An arginine on a helical face of the stress-response A/B barrel domain-containing protein from Photorhabdus marks the site studied here. The starting antibody Fv meets it with a salt bridge and hydrogen bonds.

Target: MIRHILLLKFTPEIKEQQLMTIRDTAISMQYRINGISSVEWGGNVSSENKNKGFTHAITMTFDDHNAISSYLSHPVHDELKDLLIDSVDDIIVFDYEV

Starting design: VH: QVQLQESGPGLVKPSETLSLTCTVSGFSITSNEWHWVRQAPGKGLEWLGVILHDGSTIYNTPFTSRLTISVDTSKNQFSLKLSSVTAADTAVYYCARLVLNYFDHWGQGTLVTVSS VL: EIVLTQSPDFQSVTPKEKVTITCRASQSVLSHLHWYQQKPDQSPKLLIKHISESLSGIPSRFSGSGSGTDFTLTINSLEAEDAATYYCQQALLLPVTFGQGTKLEIK

Modelled complex:
């Protein structure tokens, strides 16, 4: 399985509705894209003050490398990217095998 | 500018096959989900099915035995065939593009009447 | 299948009045609930996406609210041109479903 993690640093101007749209678009992908076993969304709850301005995470779990390749070509992936480009100052992407 | 245009016969005899084509302009048909929706006279909107970017199809349960949606990427078109039609299949047929789980573009609609 | 139930089915309204239309989903659709206006002999027109997001070219008198399963479309000062049928829609899960429609007519 492949864990695909996005850490998000949003622009200061982001509105609650934009944030909900991003969250729910990410969550919806598990219902549409074969080979995604889970999508999780979370806000930072760490008290260590080491999040460096990244306040939210999207964590996706893929069945295998073919599943993540299919995701990268899926139209919903492009739609999510378009939402994020207009709303974020920075993104960290980190993939690992589990 | 994305535009969708339905075309096909407006009159179909009972028991025959209804066949429509949606021509997409201003955007590549391989980039999105392409849907068929219909509306019987005086009735609400009814989703028929979708063809996905990879050519796979998903049909609404009542239509699974009669409905075929296909794509011709070289013509930037997708098509609807509904077999064994009855008067209950008389409706305005729309093609539509789905983005972020909503329909952002609709064709103008074409009325298909099933009558002898 | 997610069933969307609109209320009312029909409403006769006076210009300048505030109109509310409700949509109730049989299960949560998250924020993926959208509203369309359909005038006679026209295709549906997107009014509000993702519960409350405005679109260019749509008058500001149209607004949406709600969450999860209960949603409202509001027209804050009805104009005569707003006589139409209104639909809510979800595609979080397939099949895509629409509400049965709410027809607004001018008194």
């Amino acid at each position: 399985m492949i864990r695909h993690i996005l850490l998000l640093k949003f622009t200061p101007e982001i509105k609650e509705q934009q944030l909900m749209t991003i969250r729910d678009t990410a969550i919806s992908m598990q219902y549409r894209i074969n080979g995604i076993s889970s999508v999780e969304w979370g806000g930072n709850v760490s008290s260590e003050n080491k999040n460096k301005g990244f306040t939210h995470a999207i964590t996706m779990t893929f069945d295998d490398h073919n599943a993540i390749s299919s995701y990268l070509s899926h139209p919903v992936h492009d739609e999510l990217k378009d939402l994020l480009i207009d709303s974020v100052d920075d993104i960290i992407v980190f993939d690992y095998e589990v | 500018q994305v535009q969708l245009q339905e075309s096909g016969p407006g009159l179909v005899k009972p028991s025959e096959t209804l066949s429509l084509t949606c021509t997409v302009s201003g955007f590549s048909i391989t980039s999105n989900e392409w849907h068929w929706v219909r509306q019987a006279p005086g009735k609400g909107l009814e989703w028929l099915g979708v063809i996905l970017h990879d050519g796979s199809t998903i049909y609404n349960t009542p239509f699974t035995s009669r409905l075929t949606i296909s794509v011709d990427t070289s013509k930037n078109q997708f098509s609807l065939k509904l077999s064994s039609v009855t008067a209950a299949d008389t409706a305005v047929y729309y093609c539509a593009r789905l983005v972020l789980n909503y329909f952002d573009h609709w064709g103008q609609g074409t009325l298909v009447t099933v009558s002898s | 299948e997610i069933v969307l139930t609109q209320s009312p089915d029909f409403q006769s309204v006076t210009p300048k009045e505030k109109v509310t239309i409700t949509c109730r989903a049989s299960q949560s659709v998250l924020s993926h609930l959208h509203w369309y206006q359909q005038k006679p002999d026209q295709s549906p027109k997107l009014l509000i996406k993702h519960i409350s997001e405005s679109l260019s070219g749509i008058p500001s008198r149209f607004s949406g609210s709600g969450s999860g399963t209960d949603f409202t479309l509001t027209i804050n000062s009805l104009e005569a041109e707003d006589a139409a049928t209104y639909y809510c829609q979800q595609a979080l899960l397939l099949p895509v479903t629409f509400g049965q429609g709410t027809k607004l007519e001018i008194k």

The structures and binding effects below may be plausible, but all are computed, not measured. Numbering is sequential along each chain.

## Round 1

Q: VL H32 rests against target D24 and T25, and VL S52 hydrogen-bonds to target Q17. Does VL H32K with VL S52T outperform the starting design?

A: No, it is predicted to underperform badly, with no reliable pose. Lysine could complement the aspartate's charge, but may lack the ring's fit.

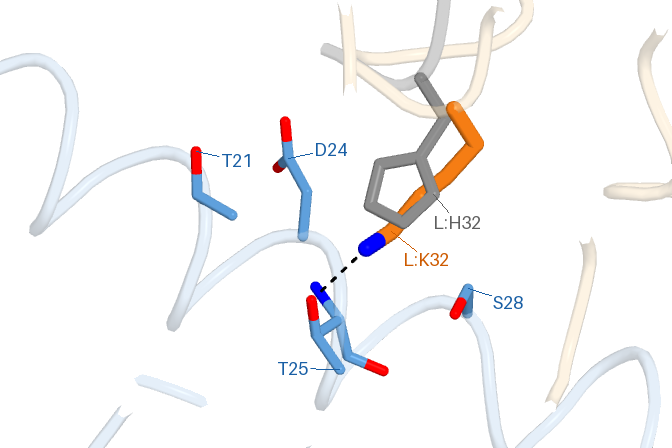
VL H32K near target D24 and T25, with the old side chain gray, the new one orange and target residues blue. Each close-up shows one of several predicted models, with close polar atoms joined by dashes; the text goes by what most predictions agree on, which may be fewer bonds.

## Round 2

Q: At the same positions, facing target D24, T25 and Q17, do VL H32Y and VL S52R make a stronger partner?

A: No, a far weaker one is predicted, without a dependable pose. Both side chains grow, so crowding is plausible.

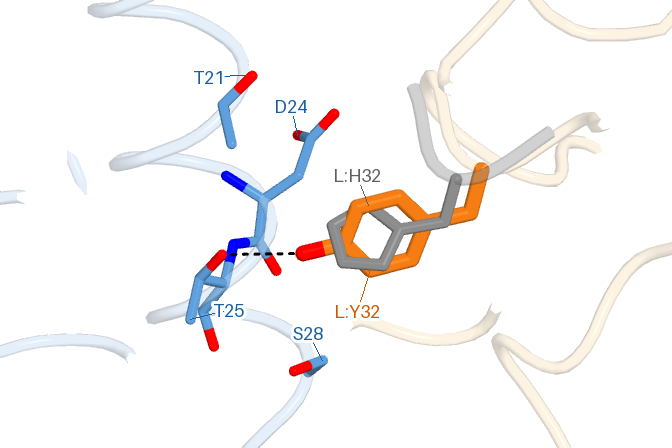
VL H32Y beside target D24, T25 and S28.

## Round 3

Q: VH L100 touches target E79 and L83, its backbone bonding to E79, while the VL A91 backbone bonds to target R32. How would VH L100N with VL A91D fare?

A: Likely far worse than the start, and no clear pose emerges. Lost hydrophobic packing or a partly buried carboxylate could be responsible.

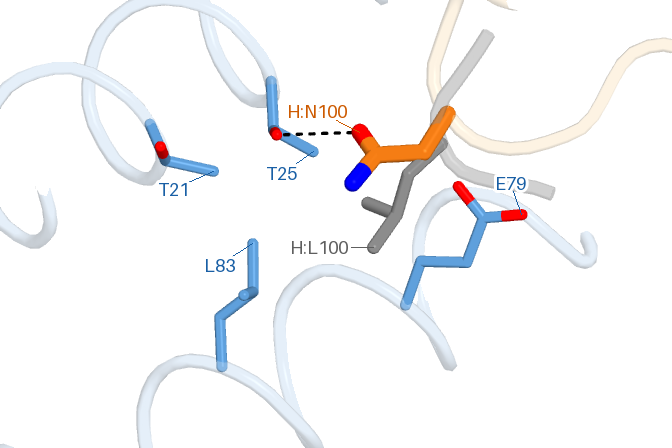
VH L100N near target E79 and L83.

## Round 4

Q: VH V99 lies against target E79, and VL S52 bonds to target Q17. Does VH V99L with VL S52K outperform the start?

A: No, it is predicted to fall far short and cannot be placed reliably. Either longer side chain may fit poorly.

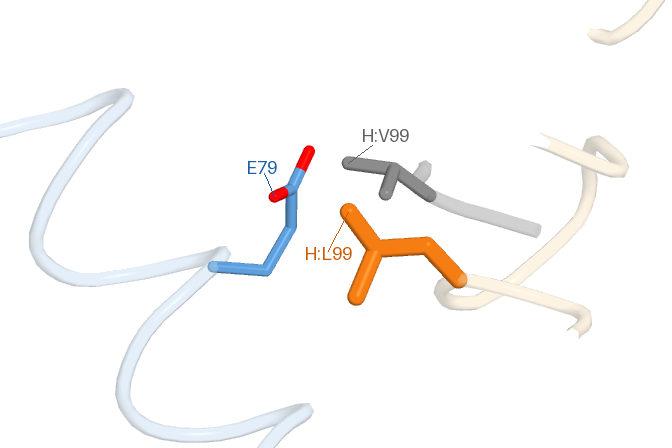
VH V99L beside target E79.

## Round 5

Q: VH E33 forms the salt bridge with target R32, and VL L92 contacts target S28 and Y31. Do VH E33Q and VL L92I give the target a stronger partner?

A: No, a much weaker one is expected, with an uncertain pose. Neutral glutamine cannot keep the salt bridge, probably a greater disturbance than exchanging leucine for its isomer.

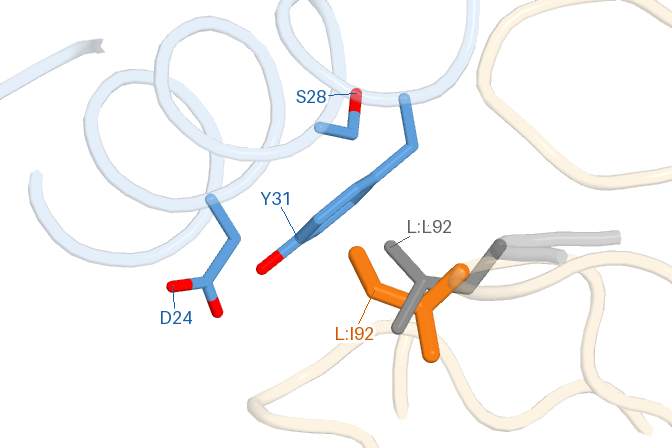
VL L92I near target S28 and Y31.

## Round 6

Q: VH N101 hydrogen-bonds to target R32, as VL S52 does to target Q17. Were the binder to carry VH N101Q and VL S52T, how would it fare?

A: Likely on par with the start, which remains the best design so far. VH Q101 bonds to target S28 instead, VL T52 keeps the Q17 bond, and VL H32 gains one to the target D24 backbone. These changes may balance out. Since threonine is tolerated here, VL H32K becomes the likelier cause in round 1.

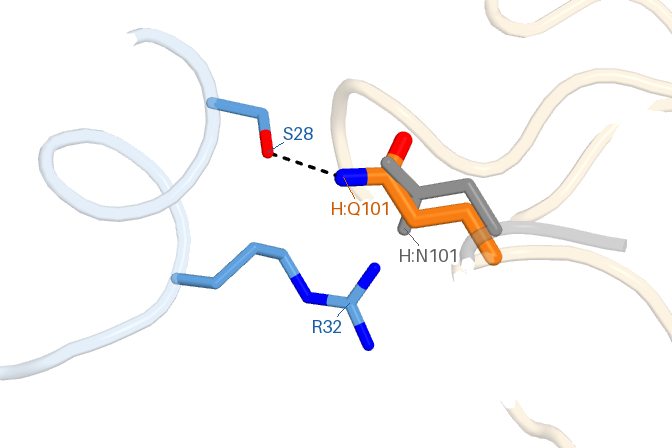
VH N101Q with target S28 and R32.

## Round 7

Q: VL L30 contacts target D24 and I27, while VL H50 touches target T21 and makes a backbone hydrogen bond with Q17. Does VL L30N with VL H50W outperform the start?

A: No, it underperforms severely in the prediction, which settles on no pose. Asparagine offers less nonpolar surface, and tryptophan may be too bulky.

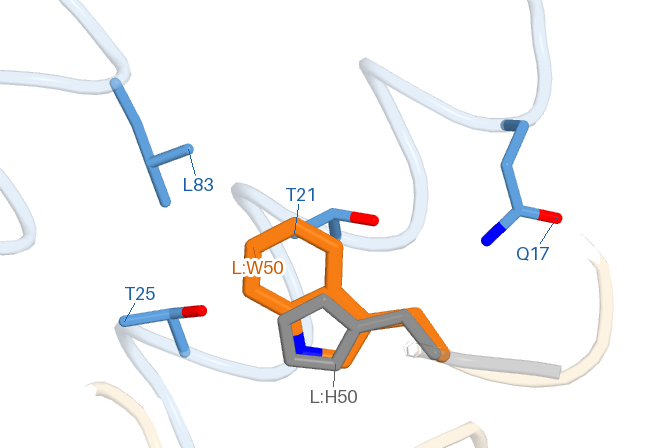
VL H50W laid onto the earlier pose, near target Q17 and T21.

## Round 8

Q: VH H53 leans on target H74 and P75, and VL H50 meets target Q17 and T21. Do VH H53K and VL H50L make a stronger partner?

A: No, a far weaker one than the start is predicted, with no trustworthy placement. Removing flat rings from opposite ends of the interface may spoil the fit.

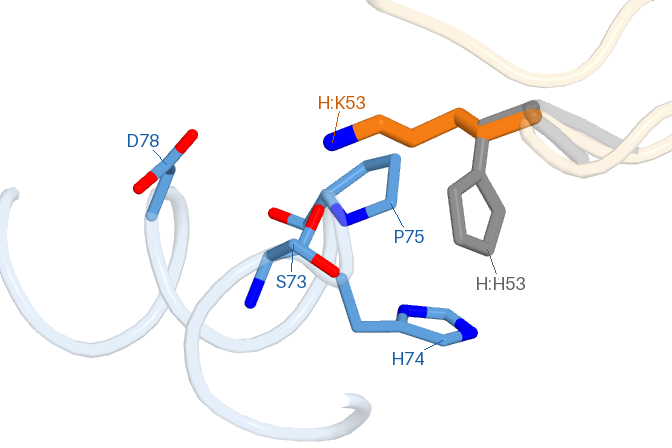
VH H53K overlaid on the earlier pose, by target H74 and P75.

## Round 9

Q: VH L98 grazes target R32 and E79, while VL E53 touches target Q17 and bonds to T21. How would VH L98S with VL E53R fare?

A: Likely far worse than the start, its pose unresolved. The leucine may support CDR-H3 from within, or the charge reversal may be unwelcome.

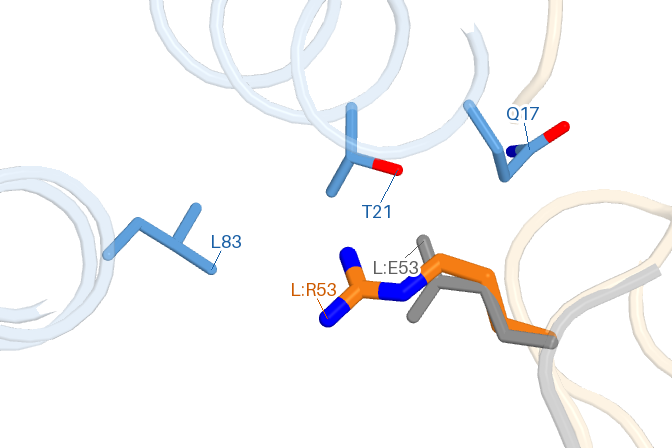
VL E53R laid onto the earlier pose, near target Q17 and T21.

## Round 10

Q: VH N101 bonds to target R32, and VL L92 sits against target S28 and Y31. Does VH N101L with VL L92I outperform the start?

A: Yes, it is predicted to outperform, and both mutations carry forward. VH L101 only brushes target S28 and R32, VL I92 keeps the leucine's contacts, and VL H32 gains a bond to the target D24 backbone.

The asparagine's hydrogen bond thus appears dispensable, perhaps because it scarcely repays the cost of shedding water. Neither mutation can be credited alone, though the result points further toward VH E33Q as the problem in round 5.

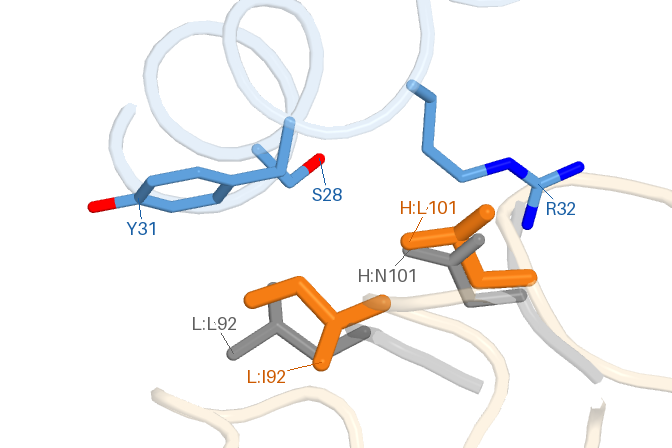
VL L92I and VH N101L with target S28, Y31 and R32.

## Round 11

Q: VH L52 has no lasting target contact, while VL H32 touches target D24 and T25 and bonds to the D24 backbone. Do VH L52E and VL H32F make a stronger partner than the round 10 design?

A: No, a far weaker one is computed, without a convincing pose. Phenylalanine lacks histidine's hydrogen-bonding nitrogens, although the added glutamate could also contribute.

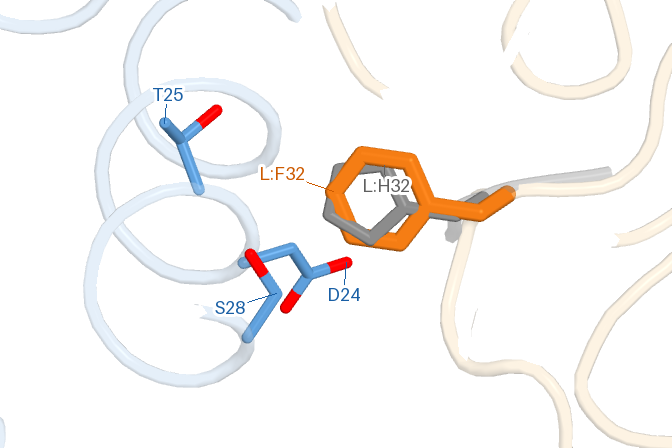
VL H32F beside target D24 and T25.

## Round 12

Q: VH N32 now hydrogen-bonds to target E79, and VL I92 contacts target S28 and Y31. How would VH N32W with VL I92L fare?

A: Likely worse than the best design so far. VH W32 touches target E79 without bonding, VL L92 keeps the same neighbors, and VL H32 loses its packing against target T25. Either the missing bond or the looser packing may explain the decline.

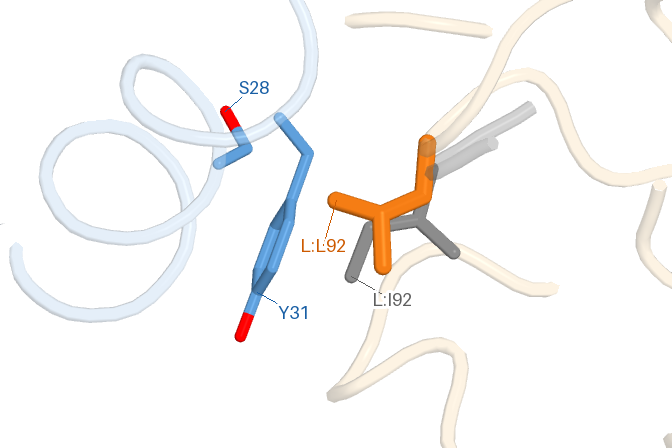
VL I92L against target S28 and Y31.

## Round 13

Q: VH N32 bonds to target E79, and VL L30 rests on target D24 and I27. Does VH N32L with VL L30D outperform the best design so far?

A: No, it is predicted to underperform, and the pose shifts. VL D30 loses target I27 and sits near the like-charged D24. VH L32 gives up the E79 bond and meets target H74 and P75, a patch that VH F27 and S31 also reach. VH H53 moves to target N34, and VH V99 leaves target E79. Repulsion and the lost bond plausibly drive the rearrangement.

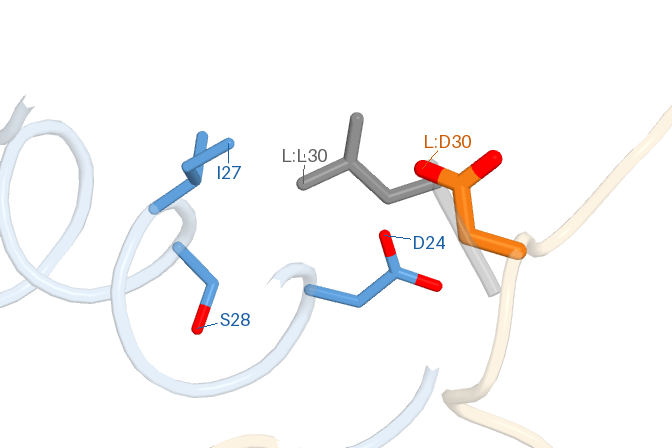
VL L30D near target D24 and I27.

## Round 14

Q: VH W34 makes no stable target contact, and VL I92 touches target S28 and Y31. Do VH W34A and VL I92L give a stronger partner?

A: No, a much weaker one than the round 10 design is predicted, with no reliable pose. Contacts do not explain this, but the tryptophan may brace its loop.

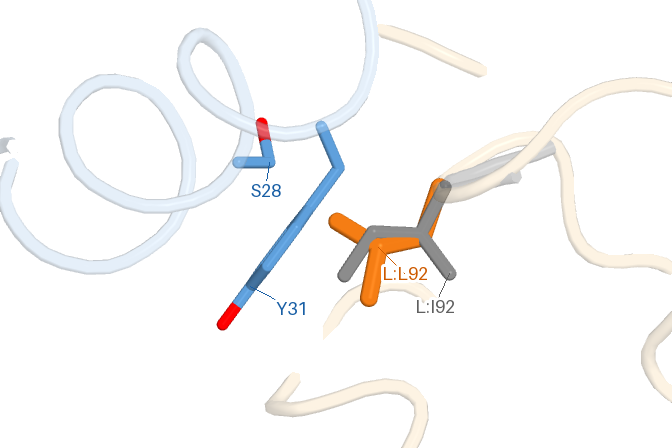
VL I92L overlaid on the earlier pose, by target S28 and Y31.

## Round 15

Q: VH N32 bonds to target E79, while VL L55 has no persistent target contact. Were the binder to carry VH N32H and VL L55A, how would it fare?

A: Likely better than the best design so far, and both mutations are kept. VH H32 bonds to target E79 and also packs against it, while VL A55 stays out of steady contact. VH L52 gains target P75, and VL E53 loses target Q17 and T21.

Histidine may help by combining asparagine's hydrogen bonding with a ring's surface, whereas tryptophan and leucine supply only packing here. An indirect contribution from VL L55A remains possible.

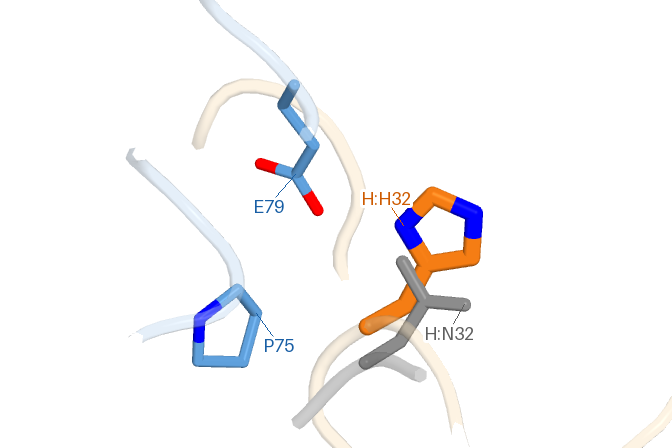
VH N32H with target P75 and E79.

## Round 16

Q: VH H32 bonds to and touches target E79, and VL L30 contacts target D24 and I27. Does VH H32N with VL L30N outperform the round 15 design?

A: No, it is predicted to underperform heavily, with no clear pose. Earlier designs accommodate VH N32, so suspicion falls on losing the leucine, as also happens in rounds 7 and 13.

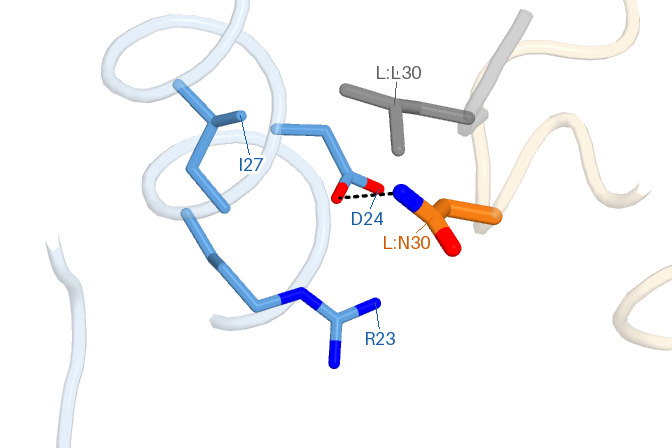
VL L30N near target R23, D24 and I27.

## Round 17

Q: VH E33 pairs with target R32 and touches P75, while VL I92 meets target S28 and Y31. Do VH E33Y and VL I92V make a stronger partner than the best design so far?

A: No, a far weaker one is expected, its placement uncertain. Losing the salt bridge is the likelier cause, though valine also offers less packing surface.

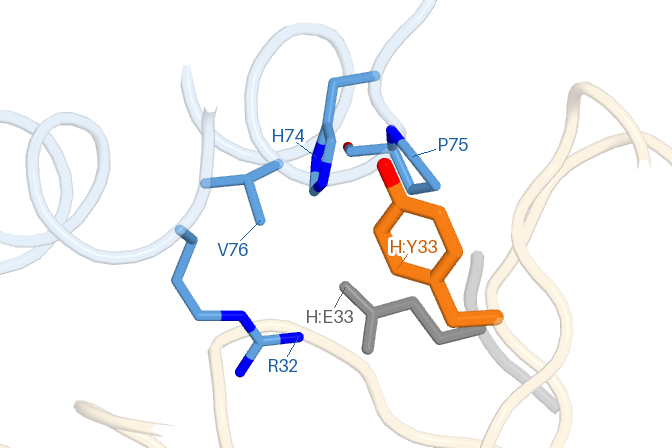
VH E33Y laid onto the earlier pose, near target R32 and P75.

## Round 18

Q: VH E33 engages target R32 and P75, and VL S52 bonds to target Q17. How would VH E33N with VL S52Q fare?

A: Likely far worse than the best design so far, with no dependable pose. Every neutral replacement of VH E33 accompanies a large decline, suggesting that its charge matters. Glutamine may also be too long at VL 52.

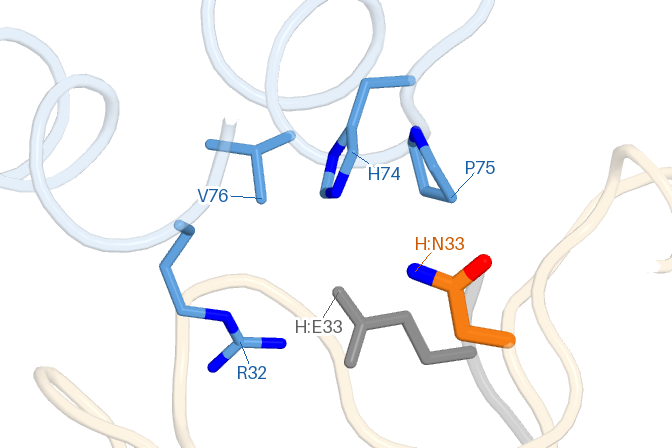
VH E33N overlaid on the earlier pose, by target R32 and P75.

## The final design

The overall best comes from round 15, carrying VH N32H, VH N101L, VL L55A and VL L92I. It is predicted to bind far better than the start, with moderate confidence in the modelled interface.

Final design: VH: QVQLQESGPGLVKPSETLSLTCTVSGFSITSHEWHWVRQAPGKGLEWLGVILHDGSTIYNTPFTSRLTISVDTSKNQFSLKLSSVTAADTAVYYCARLVLLYFDHWGQGTLVTVSS VL: EIVLTQSPDFQSVTPKEKVTITCRASQSVLSHLHWYQQKPDQSPKLLIKHISESASGIPSRFSGSGSGTDFTLTINSLEAEDAATYYCQQAILLPVTFGQGTKLEIK

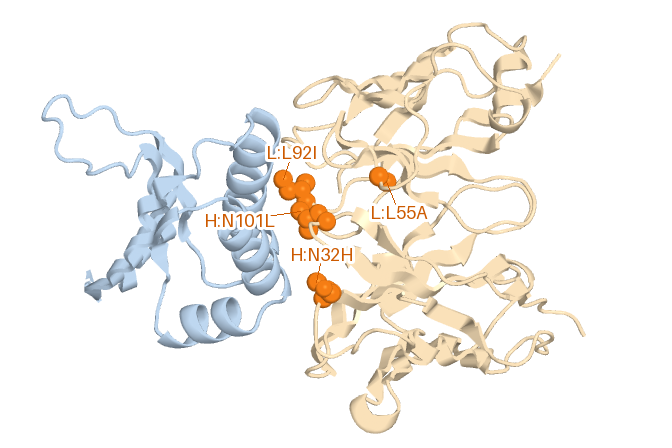
The final complex, with the target pale blue, the binder pale orange and side chains that differ from the start as orange spheres.

Because mutations come in pairs, lessons about single positions are inferences. Around target R32, the predictions favor a negative charge at VH 33 and a backbone bond from VL A91, with nonpolar VL I92, L93 and L94 covering target S28, Y31 and R32. VH 101 need not be polar.

At target E79, they favor a compact hydrogen-bonding ring at VH 32, alongside hydrophobic VH V99 and L100. Around target D24, they favor leucine at VL 30, a hydrogen-bonding serine at VL 31 and histidine at VL 32. Toward target Q17, they favor histidine at VL 50 and a small hydroxyl side chain at VL 52.

They disfavor neutralizing the salt bridge, placing an acid beside target D24, making the contacting leucines polar, and shrinking possible loop supports such as VH W34 and L98.